Side-chain preferences of a minibinder against a DUF1795 domain-containing protein

The target is a DUF1795 domain-containing protein from Bacillaceae, with the sequence: MLNKLLLTLTAGLLVLSGCGADAEEKEEQPQKTEQQEEQAKKEDTQQEALYKKGGLVVSEVSGWSVGKEKEDPLTVNFNHQNLKAIASVINTDKSFEQLKNELLNGAGDVEVLKEEDGHFSYHSKHEESIRTDVYITQHDQQTLVLSFLSKTDVYDEVKASIKEFQSAVNLQK

The starting binder has the sequence: QEELKEEADKFVERYKKMIASGSPSPEGMYQGYVKLQEFIFQVEDDPELAEIAEEALEEFEELLEELEEEEEEQ

Every structure and outcome here reflects a computed view of the interface, not a laboratory measurement.

The first variant mutates lysine 10 to arginine and glutamine 37 to tyrosine in the starting binder, the initial reference. Lys10 has no stable target contact, while Gln37, on helix 2, hydrogen-bonds to target Lys84 and rests against Ile86. The binder's predicted hold on the target is about unchanged. Tyr37 lies against target Asn77 and Ile86, but binder Tyr33 loses both, suggesting an even exchange.

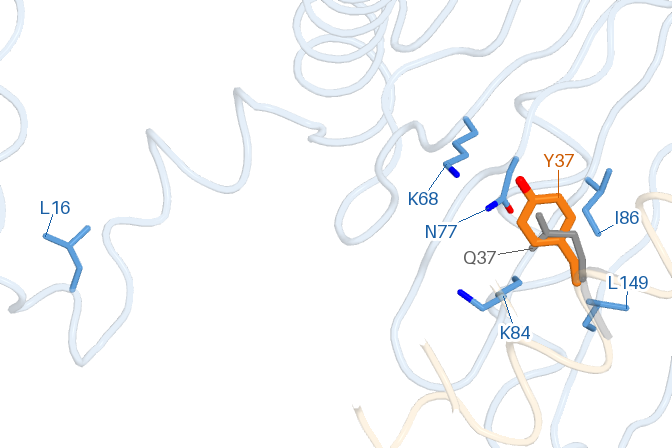
Glutamine 37 to tyrosine, with the old side chain gray, the new one orange, and target residues including Asn77, Lys84 and Ile86 blue. Only one of the repeated predictions is pictured each time, with dashes for its possible hydrogen bonds; the discussion ignores those that don't recur across predictions.

The next variant combines glutamate 7 to methionine, tyrosine 15 to phenylalanine and glutamine 37 to asparagine. Of these, only Gln37 consistently meets the target. Predicted recognition is about equal to that of the reference. The shorter Asn37 keeps target Ile86 and hydrogen-bonds to Asn77 instead of Lys84, apparently an equivalent partner.

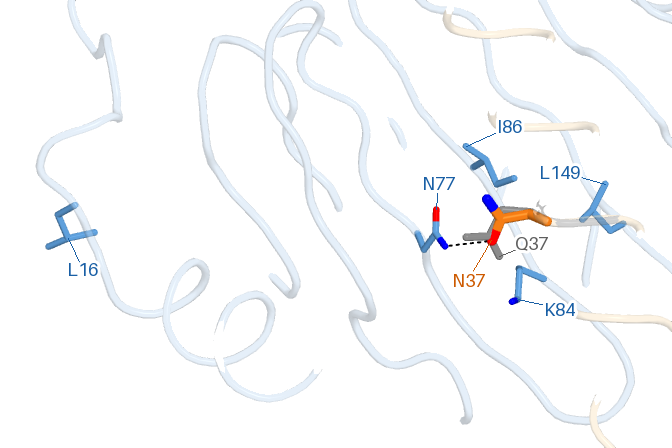
Glutamine 37 to asparagine, with target Asn77, Lys84 and Ile86.

On helix 3, glutamate 54 to lysine, glutamate 55 to isoleucine, leucine 57 to tryptophan and glutamate 68 to aspartate come together. Leu57 touches target Gly18, Glu68 sits near the like-charged target Asp72, and the others lack lasting contacts. The set is likely neutral for binding. Trp57 meets target Lys68, but binder Glu38 loses its hydrogen bonds, and Asp68 presumably preserves the repulsion.

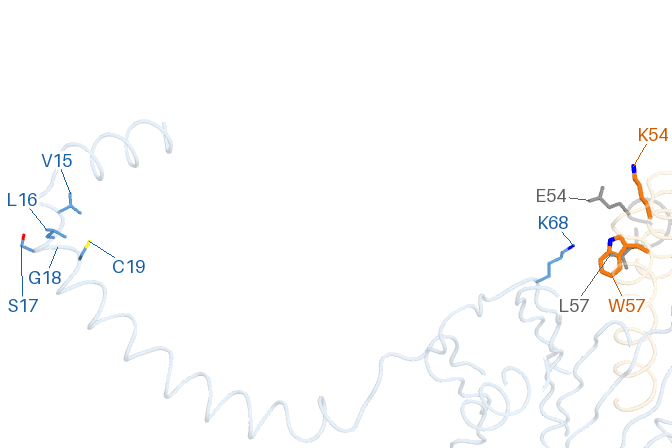
Leucine 57 to tryptophan and glutamate 54 to lysine, with target Gly18 and Lys68.

Another variant mutates glutamate 27 to proline, methionine 29 to alanine and glutamate 68 to alanine. Glu27, early in helix 2, touches target Ile90 and Leu99 and bonds with Thr92 and Lys94, but lies near the acidic Glu102. Binder Met29 grazes target Asp72 and Pro73. The modelled hold stays much the same. Pro27 keeps the hydrophobic contacts, and relief of repulsion at positions 27 and 68 may offset the lost polar bonds.

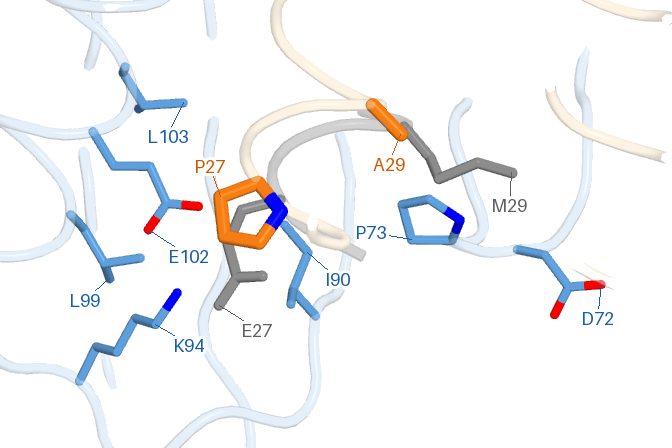
Glutamate 27 to proline and methionine 29 to alanine, with target Pro73, Ile90, Leu99 and Glu102.

Tyrosine 30 to threonine is paired with glutamate 61 to aspartate. Tyr30 lies across the target's strands at Thr75, Ile86, Ser88 and Val145, hydrogen-bonding to Ser147 and nearby backbone; binder Glu61 has no regular partner. Computed recognition roughly matches the reference. Thr30 retains only target Ser88 and Val145, although a salt bridge from Asp61 to target Lys68 may compensate.

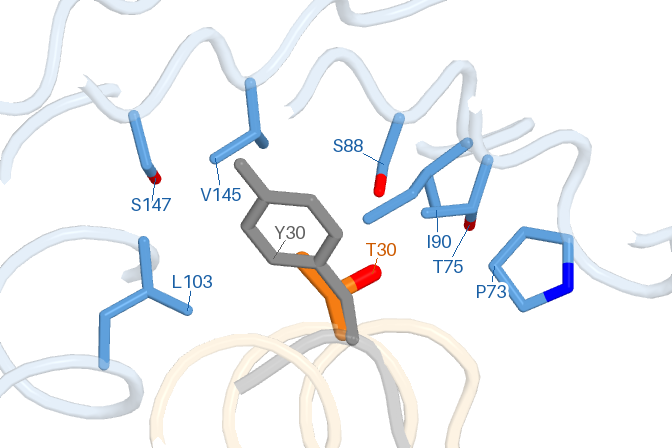
Tyrosine 30 to threonine, with target Ser88, Val145 and Ser147.

The starting binder next receives glutamate 27 to proline, glycine 28 to isoleucine, glutamate 38 to alanine and leucine 49 to arginine. Glu27 sits as described, Gly28 and Leu49 lack stable contacts, and Glu38 hydrogen-bonds to target Tyr122 and Thr132 beside Ile130 and Leu149. The combination is likely beneficial for binding and becomes the reference. Pro27 touches target Ile90 and Leu99, Ala38 keeps target Leu149, and target Glu102 is brushed by Ile28 and hydrogen-bonded by binder Ser25. Removing charges from hydrophobic surroundings may help, but no mutation is isolated.

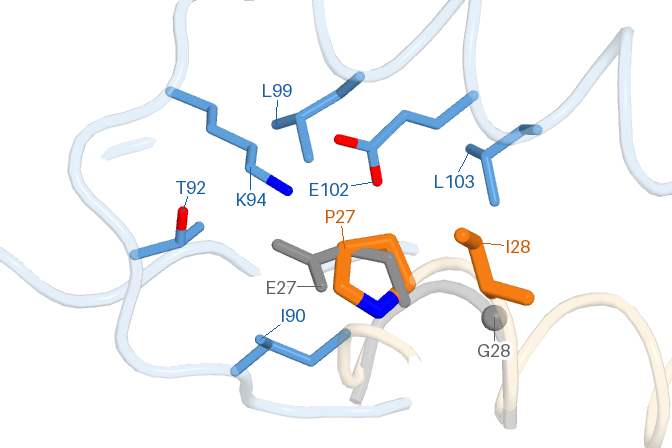
Glutamate 27 to proline and glycine 28 to isoleucine, with target Ile90, Leu99 and Glu102.

Tyrosine 33 to glutamate and glutamine 37 to arginine follow. Both original residues touch target Ile86, and Tyr33 also meets target Thr75 and hydrogen-bonds to Asn77. The predicted hold is weaker, and the pair is dropped. Both replacements bond to target Asn77, but Glu33 leaves target Thr75 and Ile86 for Lys70, so lost aromatic packing is a plausible cause.

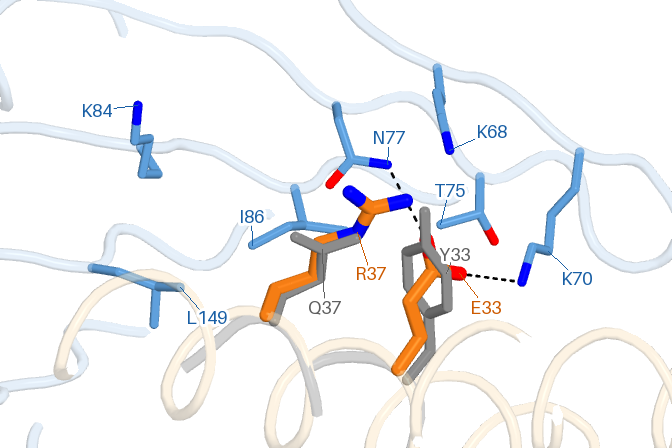
Glutamine 37 to arginine and tyrosine 33 to glutamate, with target Lys70, Thr75, Asn77 and Ile86.

Tyrosine 30 to phenylalanine alters a residue that hydrogen-bonds to target Ser147 and the Ile86 backbone. Recognition is expected to be about equal to that of the reference. Phe30 loses these bonds but keeps most of the packing, suggesting a dispensable hydroxyl, though the binder also shifts and gains hydrogen bonds from helix 1.

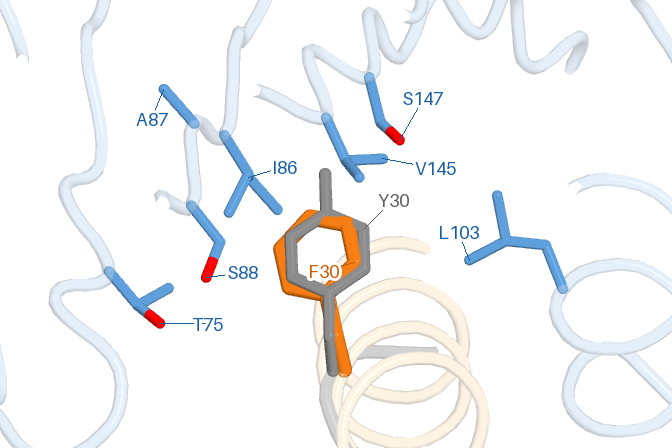
Tyrosine 30 to phenylalanine, with target Thr75, Ile86, Ser88 and Val145.

Proline 27 to methionine changes the residue facing target Ile90 and Leu99. This mutation is likely beneficial for binding and is carried forward. Met27 additionally reaches target Leu103 and Val145. Its long, flexible side chain probably fills the hydrophobic space between the target's helix and strands more completely.

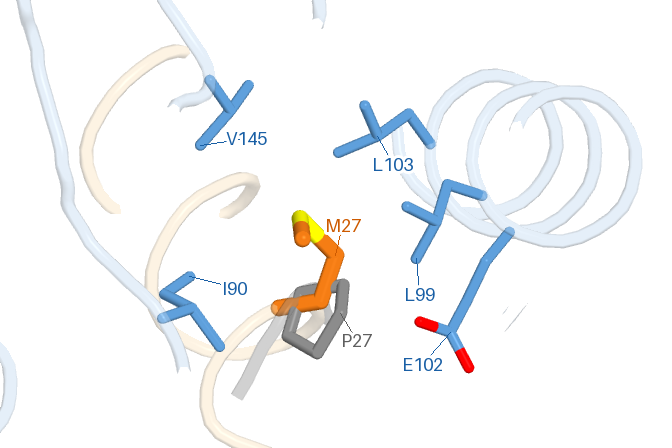
Proline 27 to methionine, with target Ile90, Leu99, Leu103 and Val145.

Phenylalanine 41 to methionine accompanies glutamate 68 to alanine. Phe41, late in helix 2, occupies a target patch including Leu83, Ile130, Leu149 and Lys151, while binder Glu68 still adjoins target Asp72. The modelled hold is stronger, and both mutations enter the reference. Met41 keeps most of the patch, and binder Asp45 gains a salt bridge to target Lys151. A more adaptable side chain, the removal of repulsion, or both could be responsible.

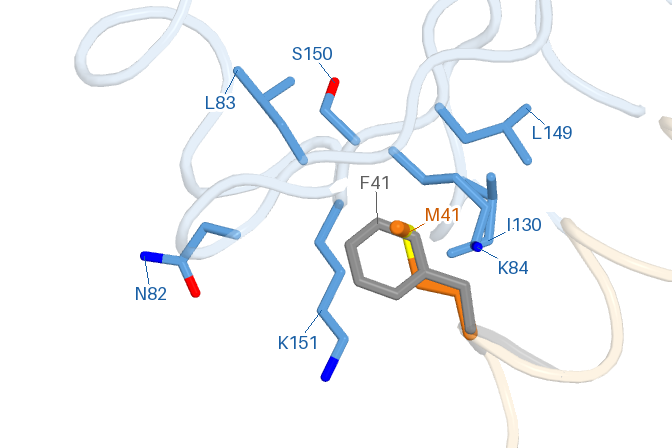
Phenylalanine 41 to methionine, with target Leu83, Ile130, Leu149 and Lys151.

Aspartate 9 to arginine, glutamate 51 to arginine and glutamate 72 to arginine replace residues without persistent target contacts. Predicted recognition improves over the reference, and all three are retained. Binder Arg72 forms a salt bridge with target Asp72, while Arg9 and Arg51 remain unengaged. That pairing may explain the gain, as may a less negative binder facing an acidic target.

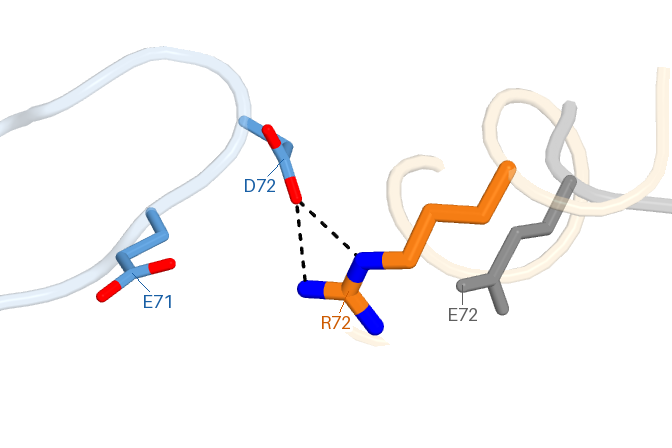
Glutamate 72 to arginine, with target Glu71 and Asp72.

Glutamine 42 to tyrosine replaces a residue that hydrogen-bonds to target Glu127 and touches Ile130. The mutation is likely neutral for binding and is not kept. Tyr42 contacts both without the hydrogen bond, a loss perhaps balanced by new bonds from binder Lys35 and Gln37.

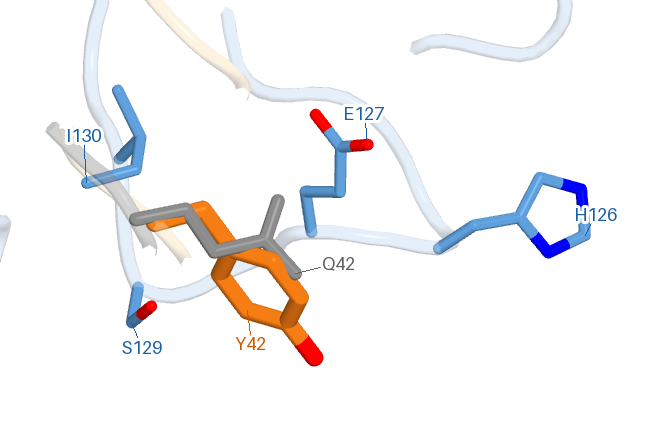
Glutamine 42 to tyrosine, with target Glu127 and Ile130.

Serine 25 to threonine, methionine 27 to proline and lysine 35 to glutamine are introduced together. Ser25, in a loop, hydrogen-bonds to target Glu102, Met27 fills its hydrophobic site, and Lys35 bonds to the backbone of target Gly106. The computed hold is far weaker. Thr25 keeps its bond and Gln35 bonds to target Tyr122 instead, while Pro27 falls short of target Leu103 and Val145. The earlier single mutation implicates proline, though the others may contribute.

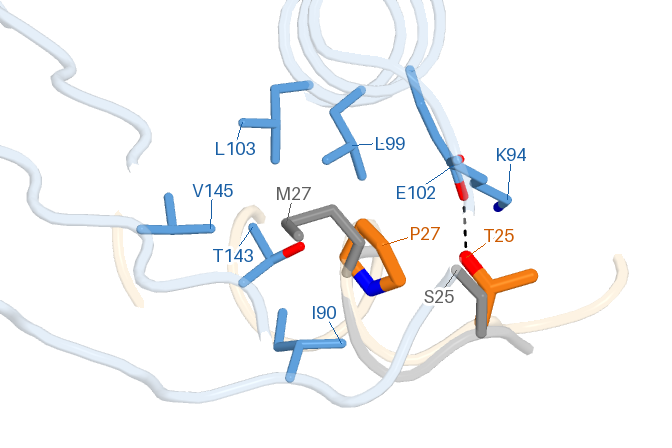
Methionine 27 to proline and serine 25 to threonine, with target Leu99, Glu102, Leu103 and Val145.

The next variant carries tyrosine 30 to valine, glutamine 31 to methionine, glutamate 44 to leucine and alanine 68 to glutamate. Tyr30 covers the target's strands, Gln31 hydrogen-bonds to target Tyr122 and the Leu103 backbone, Glu44 pairs with target Lys151, and Ala68 touches target Asp72. Predicted recognition is far poorer than in the reference. Val30 and Met31 pack without hydrogen bonds, and Leu44 and Glu68 disengage. The accumulated polar losses probably matter, but cannot be apportioned.

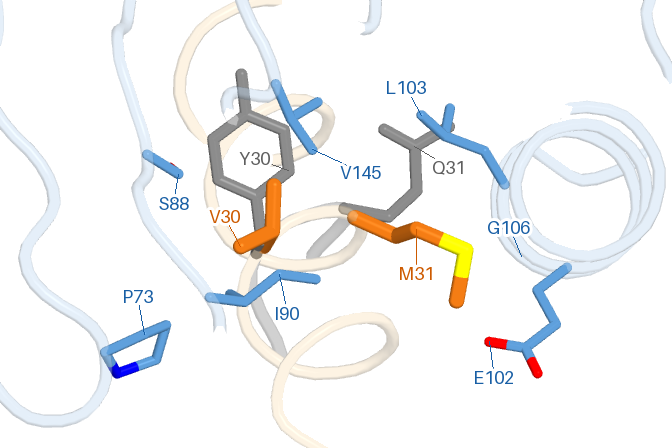
Tyrosine 30 to valine and glutamine 31 to methionine, with target Ser88, Leu103, Gly106 and Val145.

Tyrosine 33 to histidine, lysine 35 to arginine and alanine 68 to valine alter residues that meet, respectively, the target's strands around Asn77, its Gly106 backbone and its Asp72. Together they are likely highly detrimental to binding. His33 touches only target Lys70, and Val68 loses contact. Arg35 gains bonds to target Tyr122, Thr132 and Glu127, which apparently cannot offset these losses and the vanished hydrogen bonds of binder Gln37 and Gln42.

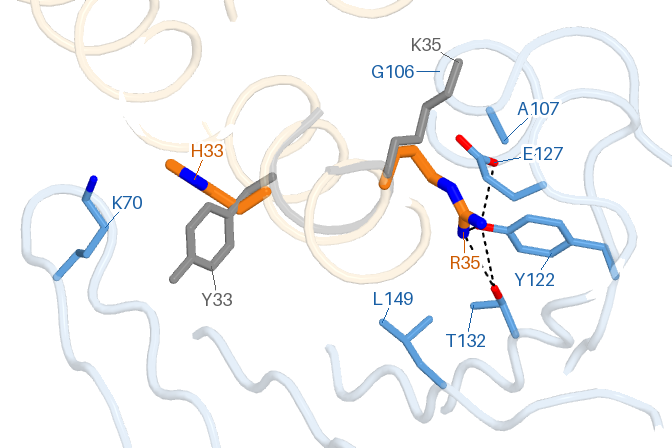
Lysine 35 to arginine and tyrosine 33 to histidine, with target Lys70, Tyr122, Glu127 and Thr132.

Methionine 27 to proline is then combined with glutamine 37 to tyrosine. Met27 extends to target Leu103 and Val145, and Gln37 now hydrogen-bonds to target Asn77. The predicted hold is weaker. Tyr37 keeps that bond, although binder Tyr33 loses its own. Since Tyr37 is tolerated in the first variant, the shorter reach of Pro27 is the likelier cause.

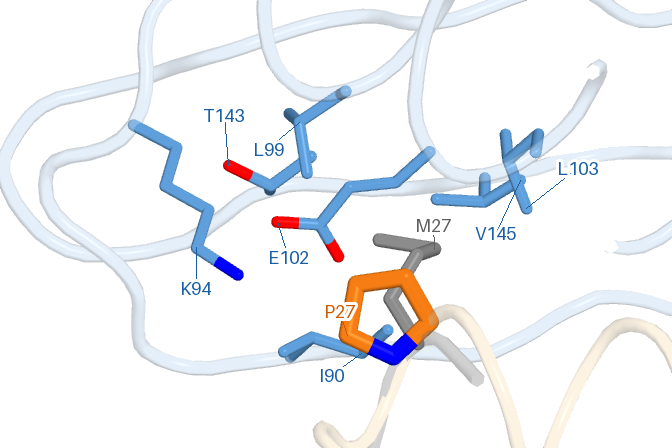
Methionine 27 to proline, with target Ile90, Leu99, Leu103 and Val145.

Tyrosine 30 to phenylalanine recurs on the current reference, where Tyr30 still bonds to target Ser147 and the Ile86 backbone. Modelled recognition is about equal, and the reference stands. Phe30 stays against target Ile86, Ser88 and Val145, again implying that the hydroxyl adds little.

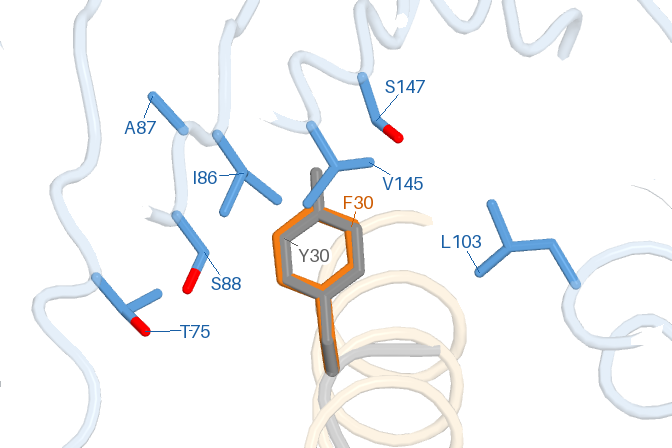
Tyrosine 30 to phenylalanine, with target Ile86, Ser88, Val145 and Ser147.

The best design overall carries Arg9, Met27, Ile28, Ala38, Met41, Arg49, Arg51, Ala68 and Arg72, and is predicted to bind far better than the start, with a confidently modelled interface. Its sequence is: QEELKEEARKFVERYKKMIASGSPSPMIMYQGYVKLQAFIMQVEDDPERARIAEEALEEFEELLEELAEEEREQ

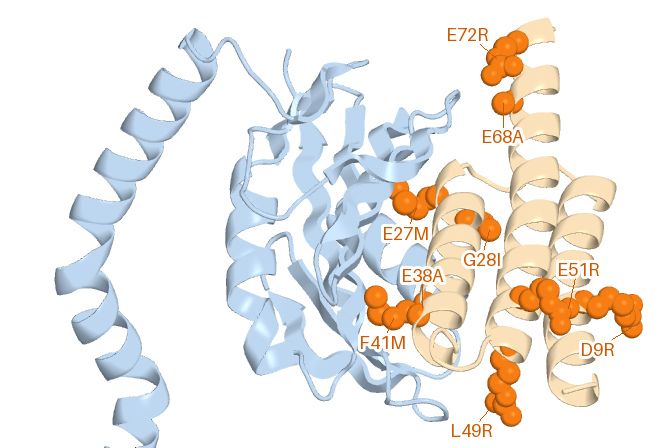
The final complex, with the target pale blue, the binder pale orange and side chains that differ from the start as orange spheres.

The predictions favor an interface carried by binder helix 2. The clearest preference is for a long hydrophobic side chain at position 27, where methionine reaches target Leu103 and Val145 and outperforms proline. Position 30 accepts tyrosine or phenylalanine, and threonine is tolerated in one early combination. Alanine at 38 and methionine at 41 appear to suit the patch around target Leu149, although neither is tested alone, while positions 37 and 42 allow some variation.

At the edges, the predictions favor a small neutral residue at 68 and a positive one at 72 opposite target Asp72, with acidic residues at 44 and 45 facing target Lys151. They argue against placing acids beside target Asp72, and against giving up the ring of binder Tyr33 or the hydrogen bonds of binder Gln31, although these preferences are inferred from variants with several mutations.